# Mutating a nanobody against a DUF4258 domain-containing protein

The target is a DUF4258 domain-containing protein from Gemmatimonadota, and the sequence used here may be one domain of it.

Target sequence: MCRVWVPGKPPGHQAKARSCSNIERSAPAGSWIVERPGRDRRVVHVRVVDERRPGVVVRMRVYELRDGKLIREG

Starting nanobody sequence: QVQLQESGGGLVQPGGSLRLSCAASGSFSSVFLSGWYRQAPGKQREPVAISINPDLIYYAEPVKGRFTISRDNAQNKVYLQMNSLKPEDTAVYYCWLYLLEDGGPSWGQGTQVTVSS

Backbone model:
């Protein structure tokens, strides 16, 4: 399951969680794509979408779920 | 199951500073998205600062450079340092917390910030 979060929108206007398949194609510029990978439930993956180009992922972050620590950048 | 308690609001003159605190308690897996929204009289609740700890932070344009969000994960607290306050910053400020596995966001009750000469 993936969730696209647009930080400039109110929480009631955020998209619901959905399948991660092709999710980048619907991700607005400046959004964060949040995923709990099935292969490792201890982490959260966040793909950062470019501020100007919808659907263009420019970096990835991996956080430890237990304490929120950033453990990997891509 | 998460309870949020804001503090630090009040009346301040233009140019002044306030620090808002939000203490989170209860049973939860981990804090993931955290932040502050505000609502001025007659307006809709709007985002102020939103963070994925430690390094992904959004600030609304009117507050960039003046407000700083921070978080103490060991104590489950979220802070908002507000500097160079302006009358247009007058609003009820709400702490907000989203736990990825726990079924949605939690809100605090709000704390009033009033900036007036």
């Amino acid at each position: 399951m993936c969730r696209v979060w647009v930080p400039g929108k109110p929480p009631g206007h955020q998209a619901k969680a959905r399948s991660c398949s092709n999710i980048e194609r619907s991700a607005p510029a400046g959004s964060w794509i949040v995923e709990r990978p099935g292969r490792d439930r201890r982490v959260v993956h966040v793909r950062v979408v470019d501020e100007r180009r919808p659907g263009v992922v420019v970096r990835m972050r991996v956080y430890e779920l237990r304490d929120g620590k950033l453990i990997r950048e891509g | 199951q998460v309870q949020l308690q804001e503090s630090g609001g009040g009346l301040v003159q233009p140019g002044g500073s306030l620090r808002l605190s939000c203490a989170a308690s209860g049973s939860f897996s981990s804090v993931f998205l955290s932040g502050w929204y505000r609502q001025a009289p007659g307006k809709q609740r709007e985002p102020v600062a939103i963070s994925i700890n430690p390094d992904l932070i959004y600030y609304a344009e009117p507050v960039k450079g003046r407000f700083t969000i921070s978080r103490d994960n060991a104590q489950n607290k979220v802070y908002l340092q507000m500097n160079s306050l302006k009358p247009e910053d007058t609003a009820v400020y709400y702490c907000w917390l989203y736990l990825l596995e726990d079924g949605g966001p939690s809100w605090g009750q709000g704390t009033q910030v009033t900036v007036s000469s």

The site spans several strands and two loops of the target. The strands present hydrophobic side chains (Trp5, Trp32, Val34, Val44, Val46, Val48 and Tyr63) alongside the charged Arg3, Arg36 and Arg61. One loop runs from Pro7 to Gly12, and the other includes Leu65 through Gly68.

Every structure and binding outcome here comes from computation, not from experiment. Each design adds mutations to the working design, the best nanobody so far, and is compared with it.

1. Mutating Ile52 to Tyr, Asn53 to Thr, Ile57 to Val and Glu101 to Pro sharply decreases predicted affinity. In the starting nanobody, Ile52 of CDR2 rests against target Trp32, Val46 and Tyr63, Asn53 hydrogen-bonds to the backbone of target Gly68, and Glu101 of CDR3 forms a salt bridge with target Arg36. The variant cannot be placed reliably, so its contacts are unknown. Tyrosine may crowd the hydrophobic patch, and proline cannot form a salt bridge.

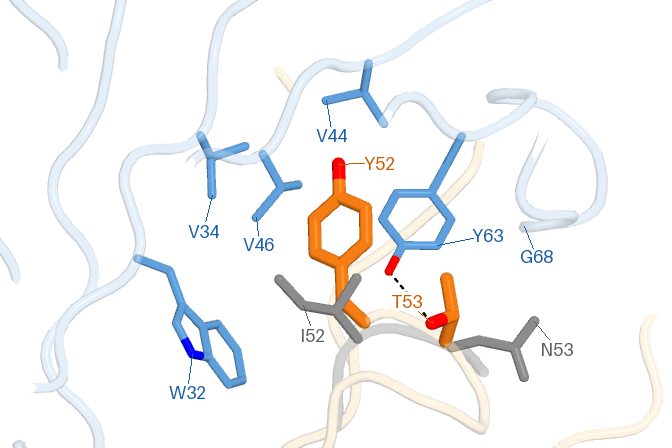
Ile52 to Tyr and Asn53 to Thr, with old side chains in gray, new ones in orange, and target residues including Trp32, Val46, Tyr63 and Gly68 in blue. Throughout, dashed lines are the polar contacts of just the one model drawn; a bond that most other predictions lack is treated as absent in the text.

2. The combination of Phe32 to Ala, Ile50 to Phe, Pro54 to Trp and Asp55 to Gln is strongly disfavored by the calculation. Phe32 of CDR1 originally covers target Val34, Val44 and Val46, while Asp55 pairs with target Arg61. No dependable complex emerges, but losing both an aromatic ring and a complementary charge could be costly.

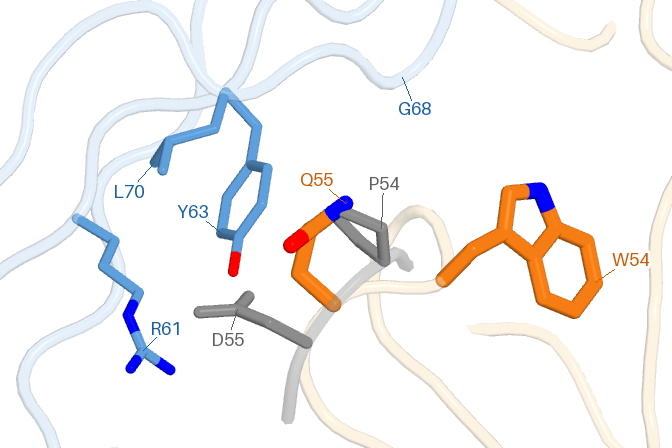
Asp55 to Gln and Pro54 to Trp, with target Arg61, Tyr63 and Gly68.

3. With Ser30 to Gly, Leu33 to Ile, Asn53 to Ile and Leu100 to Phe, predicted affinity falls steeply. Ser30 and Asn53 normally hydrogen-bond to the target backbone at Leu65 and Gly68, and neither replacement has a polar side chain. Phenylalanine also adds bulk where Leu100 meets target Arg36 and Val44. The binding geometry is too uncertain to separate these possibilities.

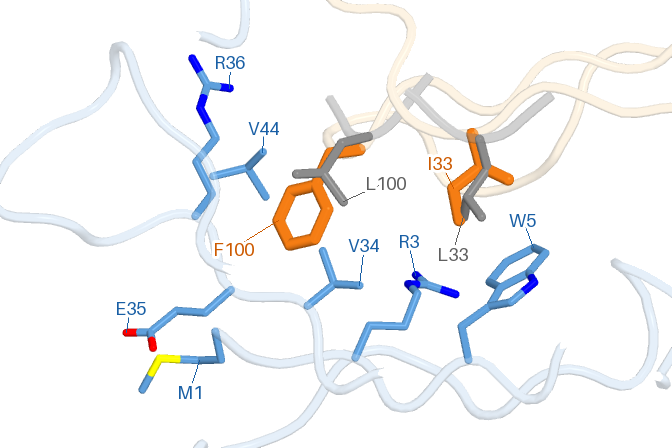
Leu100 to Phe and Leu33 to Ile, with target Trp5, Val34, Arg36 and Val44.

4. The calculation heavily disfavors Ser30 to Arg, Asp55 to Glu, Tyr58 to Trp and Tyr98 to Leu together. Leucine cannot reproduce the hydrogen bond from Tyr98 to target Arg3, and arginine puts a long, charged side chain where a small serine meets target Leu65. These remain possible causes only, since the new complex is not reliably modelled.

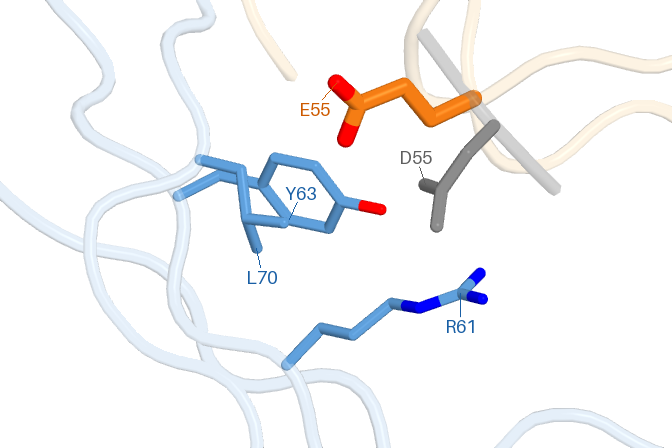
Asp55 to Glu, with target Arg61, Tyr63 and Leu70.

5. Mutating Asp55 to Glu, Leu56 to Ile, Tyr58 to Trp and Glu101 to Thr increases predicted affinity. Leu56 touches target Val46 and Val48, whereas Ile56 also reaches target Trp32, Arg61 and Tyr63, suggesting that its branching fits the strands better. Glu55 preserves the salt bridge to target Arg61 and the hydrogen bond to target Tyr63, and Trp58 still lies against target Pro7, Gly8 and Trp32. Thr101 gives up the salt bridge to target Arg36, which therefore seems dispensable. Because Glu55 and Trp58 also appear in design 4, suspicion there shifts toward Arg30 or Leu98. This becomes the working design.

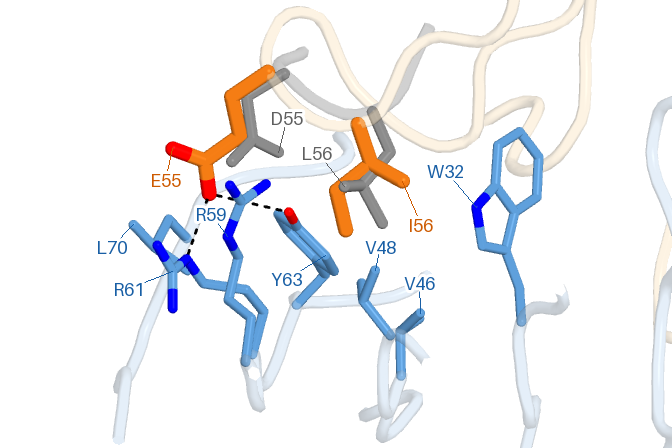
Leu56 to Ile and Asp55 to Glu, with target Trp32, Val46, Val48, Arg61 and Tyr63.

6. Ser30 to Thr, Ile57 to Leu, Tyr98 to Leu and Leu100 to Gln bring a large decrease in predicted affinity. In the working design, the Tyr98 ring lies against target Arg3 and Trp5, and Leu100 contacts target Val34 and Val44. The variant has no trustworthy placement, but removing the ring and offering a polar amide to the valines could both undermine CDR3 packing.

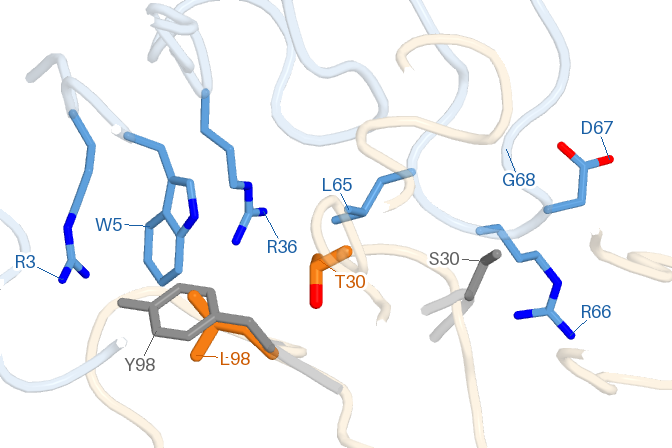
Ser30 to Thr and Tyr98 to Leu, laid onto the earlier design's pose, with target Arg3, Trp5, Arg66 and Asp67.

7. The pair Val31 to Leu and Asn53 to Ser is favored by the calculation. Val31 has no lasting contact, but the longer Leu31 settles against target Val44, Tyr63, Leu65 and Gly68, and its backbone hydrogen-bonds to that of target Leu65. Ser53 keeps the asparagine's contact with target Tyr63 and adds a hydrogen bond to it. Together these gains appear to outweigh Ser30 losing a hydrogen bond to target Arg66 and its contact with target Asp67. Both mutations carry forward.

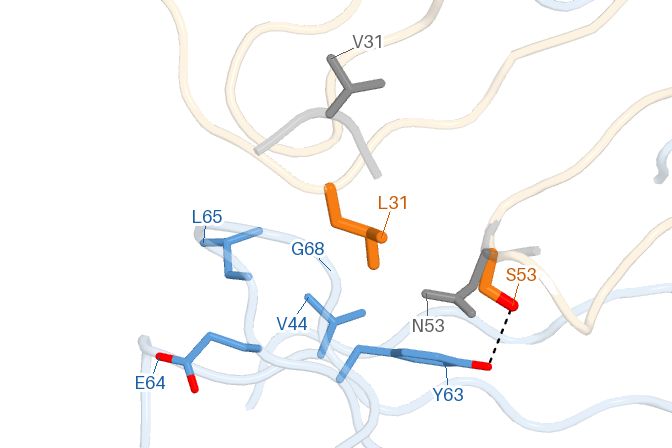
Val31 to Leu and Asn53 to Ser, with target Val44, Tyr63, Leu65 and Gly68.

8. With Ser30 to Gly, Leu33 to Ile and Ile57 to Thr, predicted affinity increases. Position 30 now bonds to target Arg66 only from backbone to backbone, which glycine does too. Ile33 retains target Trp5 but loses target Trp32, which Thr57, like the isoleucine before it, only grazes. Elsewhere, nanobody Pro105 gains contact with target Gly12. The contacts do not clearly explain the improvement. All three mutations join the working design, although two also belong to the disfavored design 3.

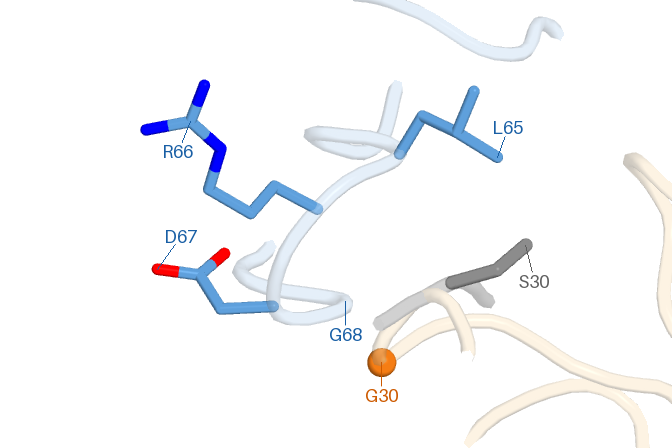
Ser30 to Gly, with target Leu65, Arg66, Asp67 and Gly68.

9. Gly30 to Thr, Ser51 to Pro, Ser53 to Pro and Ile56 to Glu are strongly disfavored as a set. The broad packing of Ile56 disappears, and Glu56 finds no stable partner, plausibly because a charge is costly to bury on a hydrophobic surface. Pro53 trades the hydrogen bond to target Tyr63 for contact with target Trp32, and the prolines may distort CDR2. The nanobody shifts: Thr30 bonds to the target backbone at Asp67 and Gly68, but Leu31 loses its backbone bond to target Leu65.

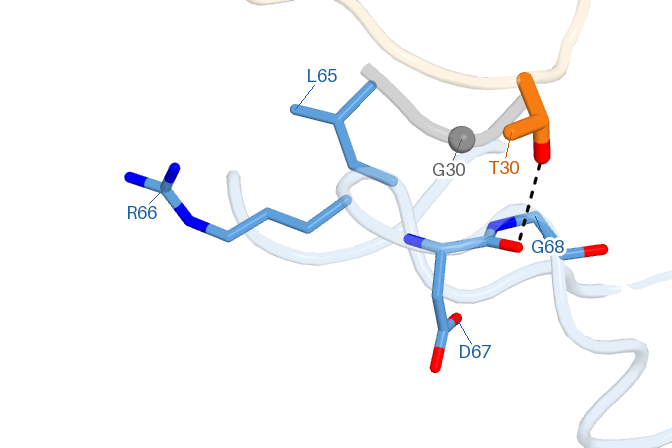
Gly30 to Thr, with target Leu65, Arg66, Asp67 and Gly68.

10. Changing Gly30 to Arg, Ile50 to Trp, Ser53 to Ile and Tyr98 to His greatly lowers predicted affinity. Ile50 sits against target Pro7 and Trp32, where tryptophan may be too large, and Ile53 lacks a hydroxyl to bond with target Tyr63. No reliable structure is available to check either idea.

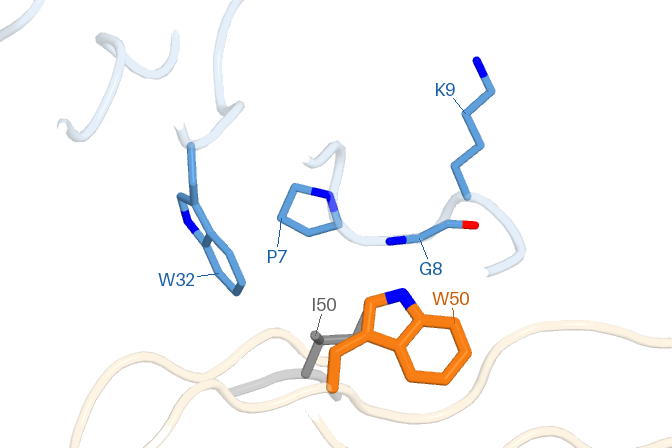
Ile50 to Trp, with target Pro7, Gly8, Lys9 and Trp32.

11. Ile50 to Phe, Ser53 to Ala and Tyr98 to Asn leave predicted affinity about unchanged. Phe50 extends the isoleucine's contacts to target Gly8 and Lys9. Meanwhile, Ala53 loses the hydrogen bond to target Tyr63, and Asn98 keeps target Trp5 but lets go of target Arg3. Gains and losses may cancel, and the working design stays as it is.

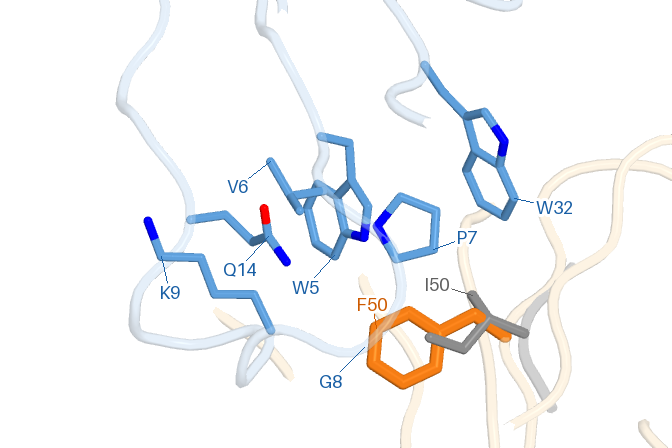
Ile50 to Phe, with target Pro7, Gly8, Lys9 and Trp32.

12. The calculation is roughly indifferent to Ile52 to Leu, Glu55 to Asp and Thr101 to Ser. Leu52 stays on target Trp32 and Val46 while exchanging target Val34 for Tyr63, and Ser101 touches target Leu65 as threonine does. Asp55 makes a salt bridge with target Arg61 that Glu55 no longer shows at this stage, but some packing lapses elsewhere, including that of nanobody Leu100 on target Val44. These conservative mutations seem tolerated but are not kept.

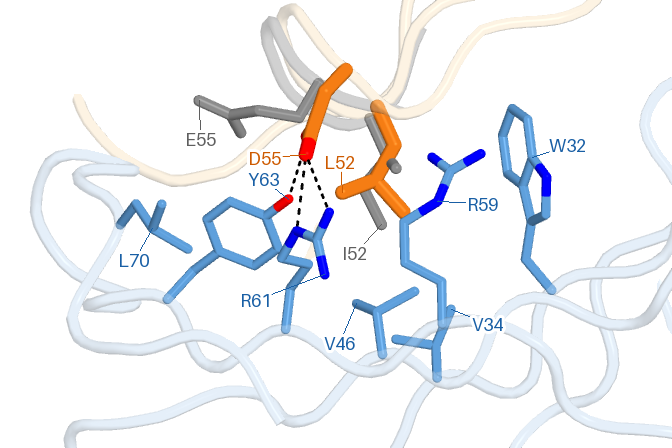
Ile52 to Leu and Glu55 to Asp, with target Trp32, Val46, Arg61 and Tyr63.

13. With Ile52 to Phe, Ser53 to Gly, Ile56 to Lys and Leu100 to Tyr, predicted affinity decreases substantially. Ile52, Ile56 and Leu100 normally lay aliphatic side chains on the target's valines. The variant's position is uncertain, but bulky rings may fit poorly there, and lysine would bring a positive charge near target Arg61.

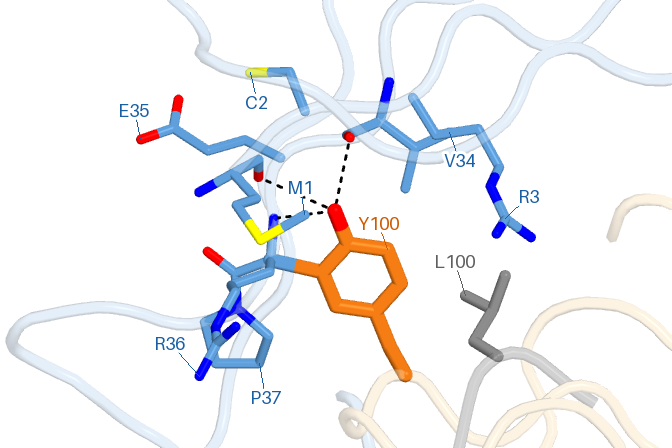
Leu100 to Tyr, with target Arg3, Val34 and Arg36.

14. The calculation favors Ile50 to Thr combined with Tyr98 to Phe. Thr50 keeps the isoleucine's packing against target Pro7 and Trp32 and adds a hydrogen bond to the backbone of that proline. Threonine offers both a methyl and a hydroxyl, which may suit a spot where loop backbone meets an aromatic ring. Phe98 loses the hydrogen bond to target Arg3 yet still lies against it and target Trp5, suggesting that the tyrosine hydroxyl is unnecessary. Both mutations are adopted, with their separate contributions unknown.

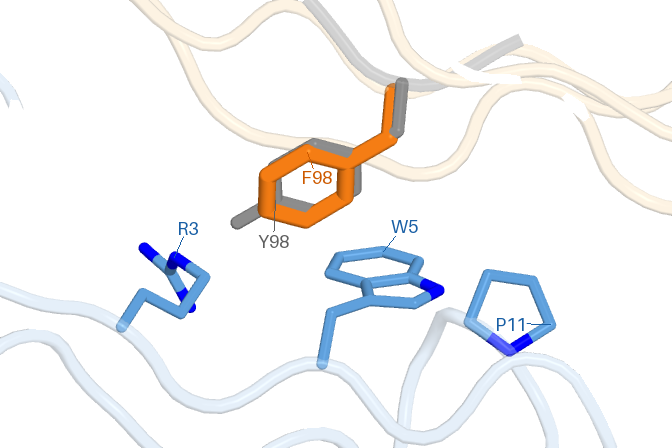
Tyr98 to Phe, with target Arg3, Trp5 and Pro11.

15. Gly30 to Arg, Leu31 to Ile, Ile33 to Thr and Trp58 to Leu produce a steep drop in predicted affinity. The new contacts cannot be assigned with confidence. Ile31 might miss the leucine's niche beside target Tyr63 and Leu65, Thr33 offers less hydrophobic surface to target Trp5, and Leu58 removes the ring that covers target Pro7, Gly8 and Trp32.

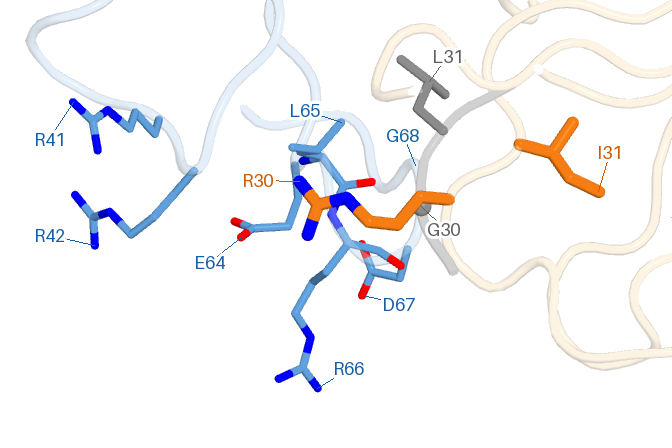
Leu31 to Ile and Gly30 to Arg, laid onto the earlier design's pose, with target Glu64 through Gly68.

16. After Leu31 to Met and Ile56 to Leu, predicted affinity holds about level. Met31 reproduces the leucine's contacts, including the backbone bond to target Leu65. Leu56 retains only target Trp32 and Val48, so fewer contacts need not mean a worse prediction, and Ile56 alone should not be credited for design 5. Neither mutation is retained.

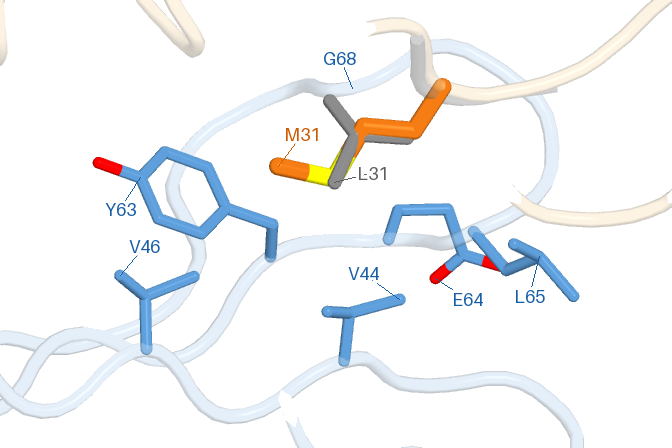
Leu31 to Met, with target Val44, Tyr63, Leu65 and Gly68.

17. Leu31 to Asp with Ser53 to Asp is heavily disfavored by the calculation. Asp31 abandons the leucine's packing and merely brushes target Leu65, consistent with a short, charged side chain suiting this niche poorly. Asp53 gains a salt bridge to target Arg61, but nanobody positions 53 and 55 both lose their hydrogen bonds to target Tyr63. The new charge pair apparently cannot compensate.

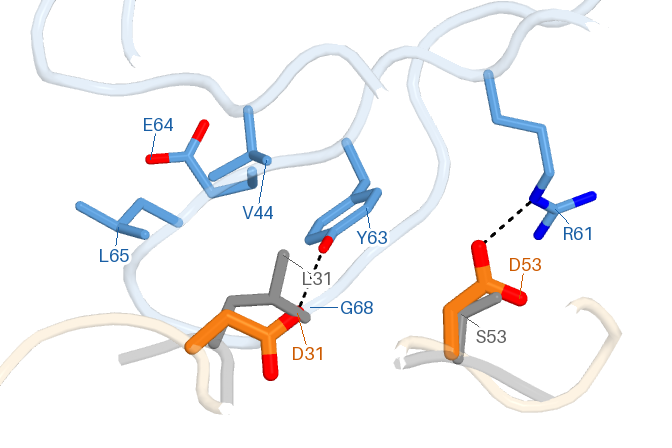
Leu31 to Asp and Ser53 to Asp, with target Val44, Arg61, Tyr63 and Leu65.

Design 14 is the best overall, combining the mutations of designs 5, 7, 8 and 14. Its predicted affinity is far above that of the starting nanobody, and its interface is modelled with confidence.

Final nanobody sequence: QVQLQESGGGLVQPGGSLRLSCAASGSFSGLFISGWYRQAPGKQREPVATSISPEITWYAEPVKGRFTISRDNAQNKVYLQMNSLKPEDTAVYYCWLFLLTDGGPSWGQGTQVTVSS

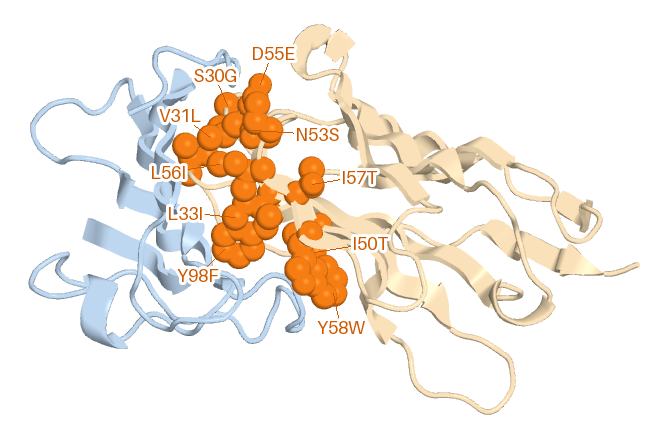
The whole final complex, with the target in pale blue, the nanobody in pale orange and side chains that differ from the start as orange spheres.

For this target, the predictions favor medium-sized hydrophobic side chains over the strands. On the nanobody, that means leucine or methionine at 31 beside target Tyr63 and Leu65, isoleucine or leucine at 52 and 56 around target Trp32, and leucine at 100 on target Val34 and Val44. Aromatic rings serve the target's proline-rich loop and its surroundings: Trp58 covers target Pro7 and Gly8, Phe98 meets target Arg3 and Trp5, and the unchanged Tyr37, Trp96 and Trp107 gather around target Pro11.

The favored polar residues are Thr50, bonding to the backbone of target Pro7, and Ser53 with an acidic residue at 55, bonding to target Tyr63. Position 30 works through its backbone, so glycine suffices.

The predictions argue against charges at 31 or 56, aromatic rings at 52 or 100, arginine or threonine at 30, and new prolines in CDR2. Each of these appears only alongside other mutations, so its individual harm is an inference.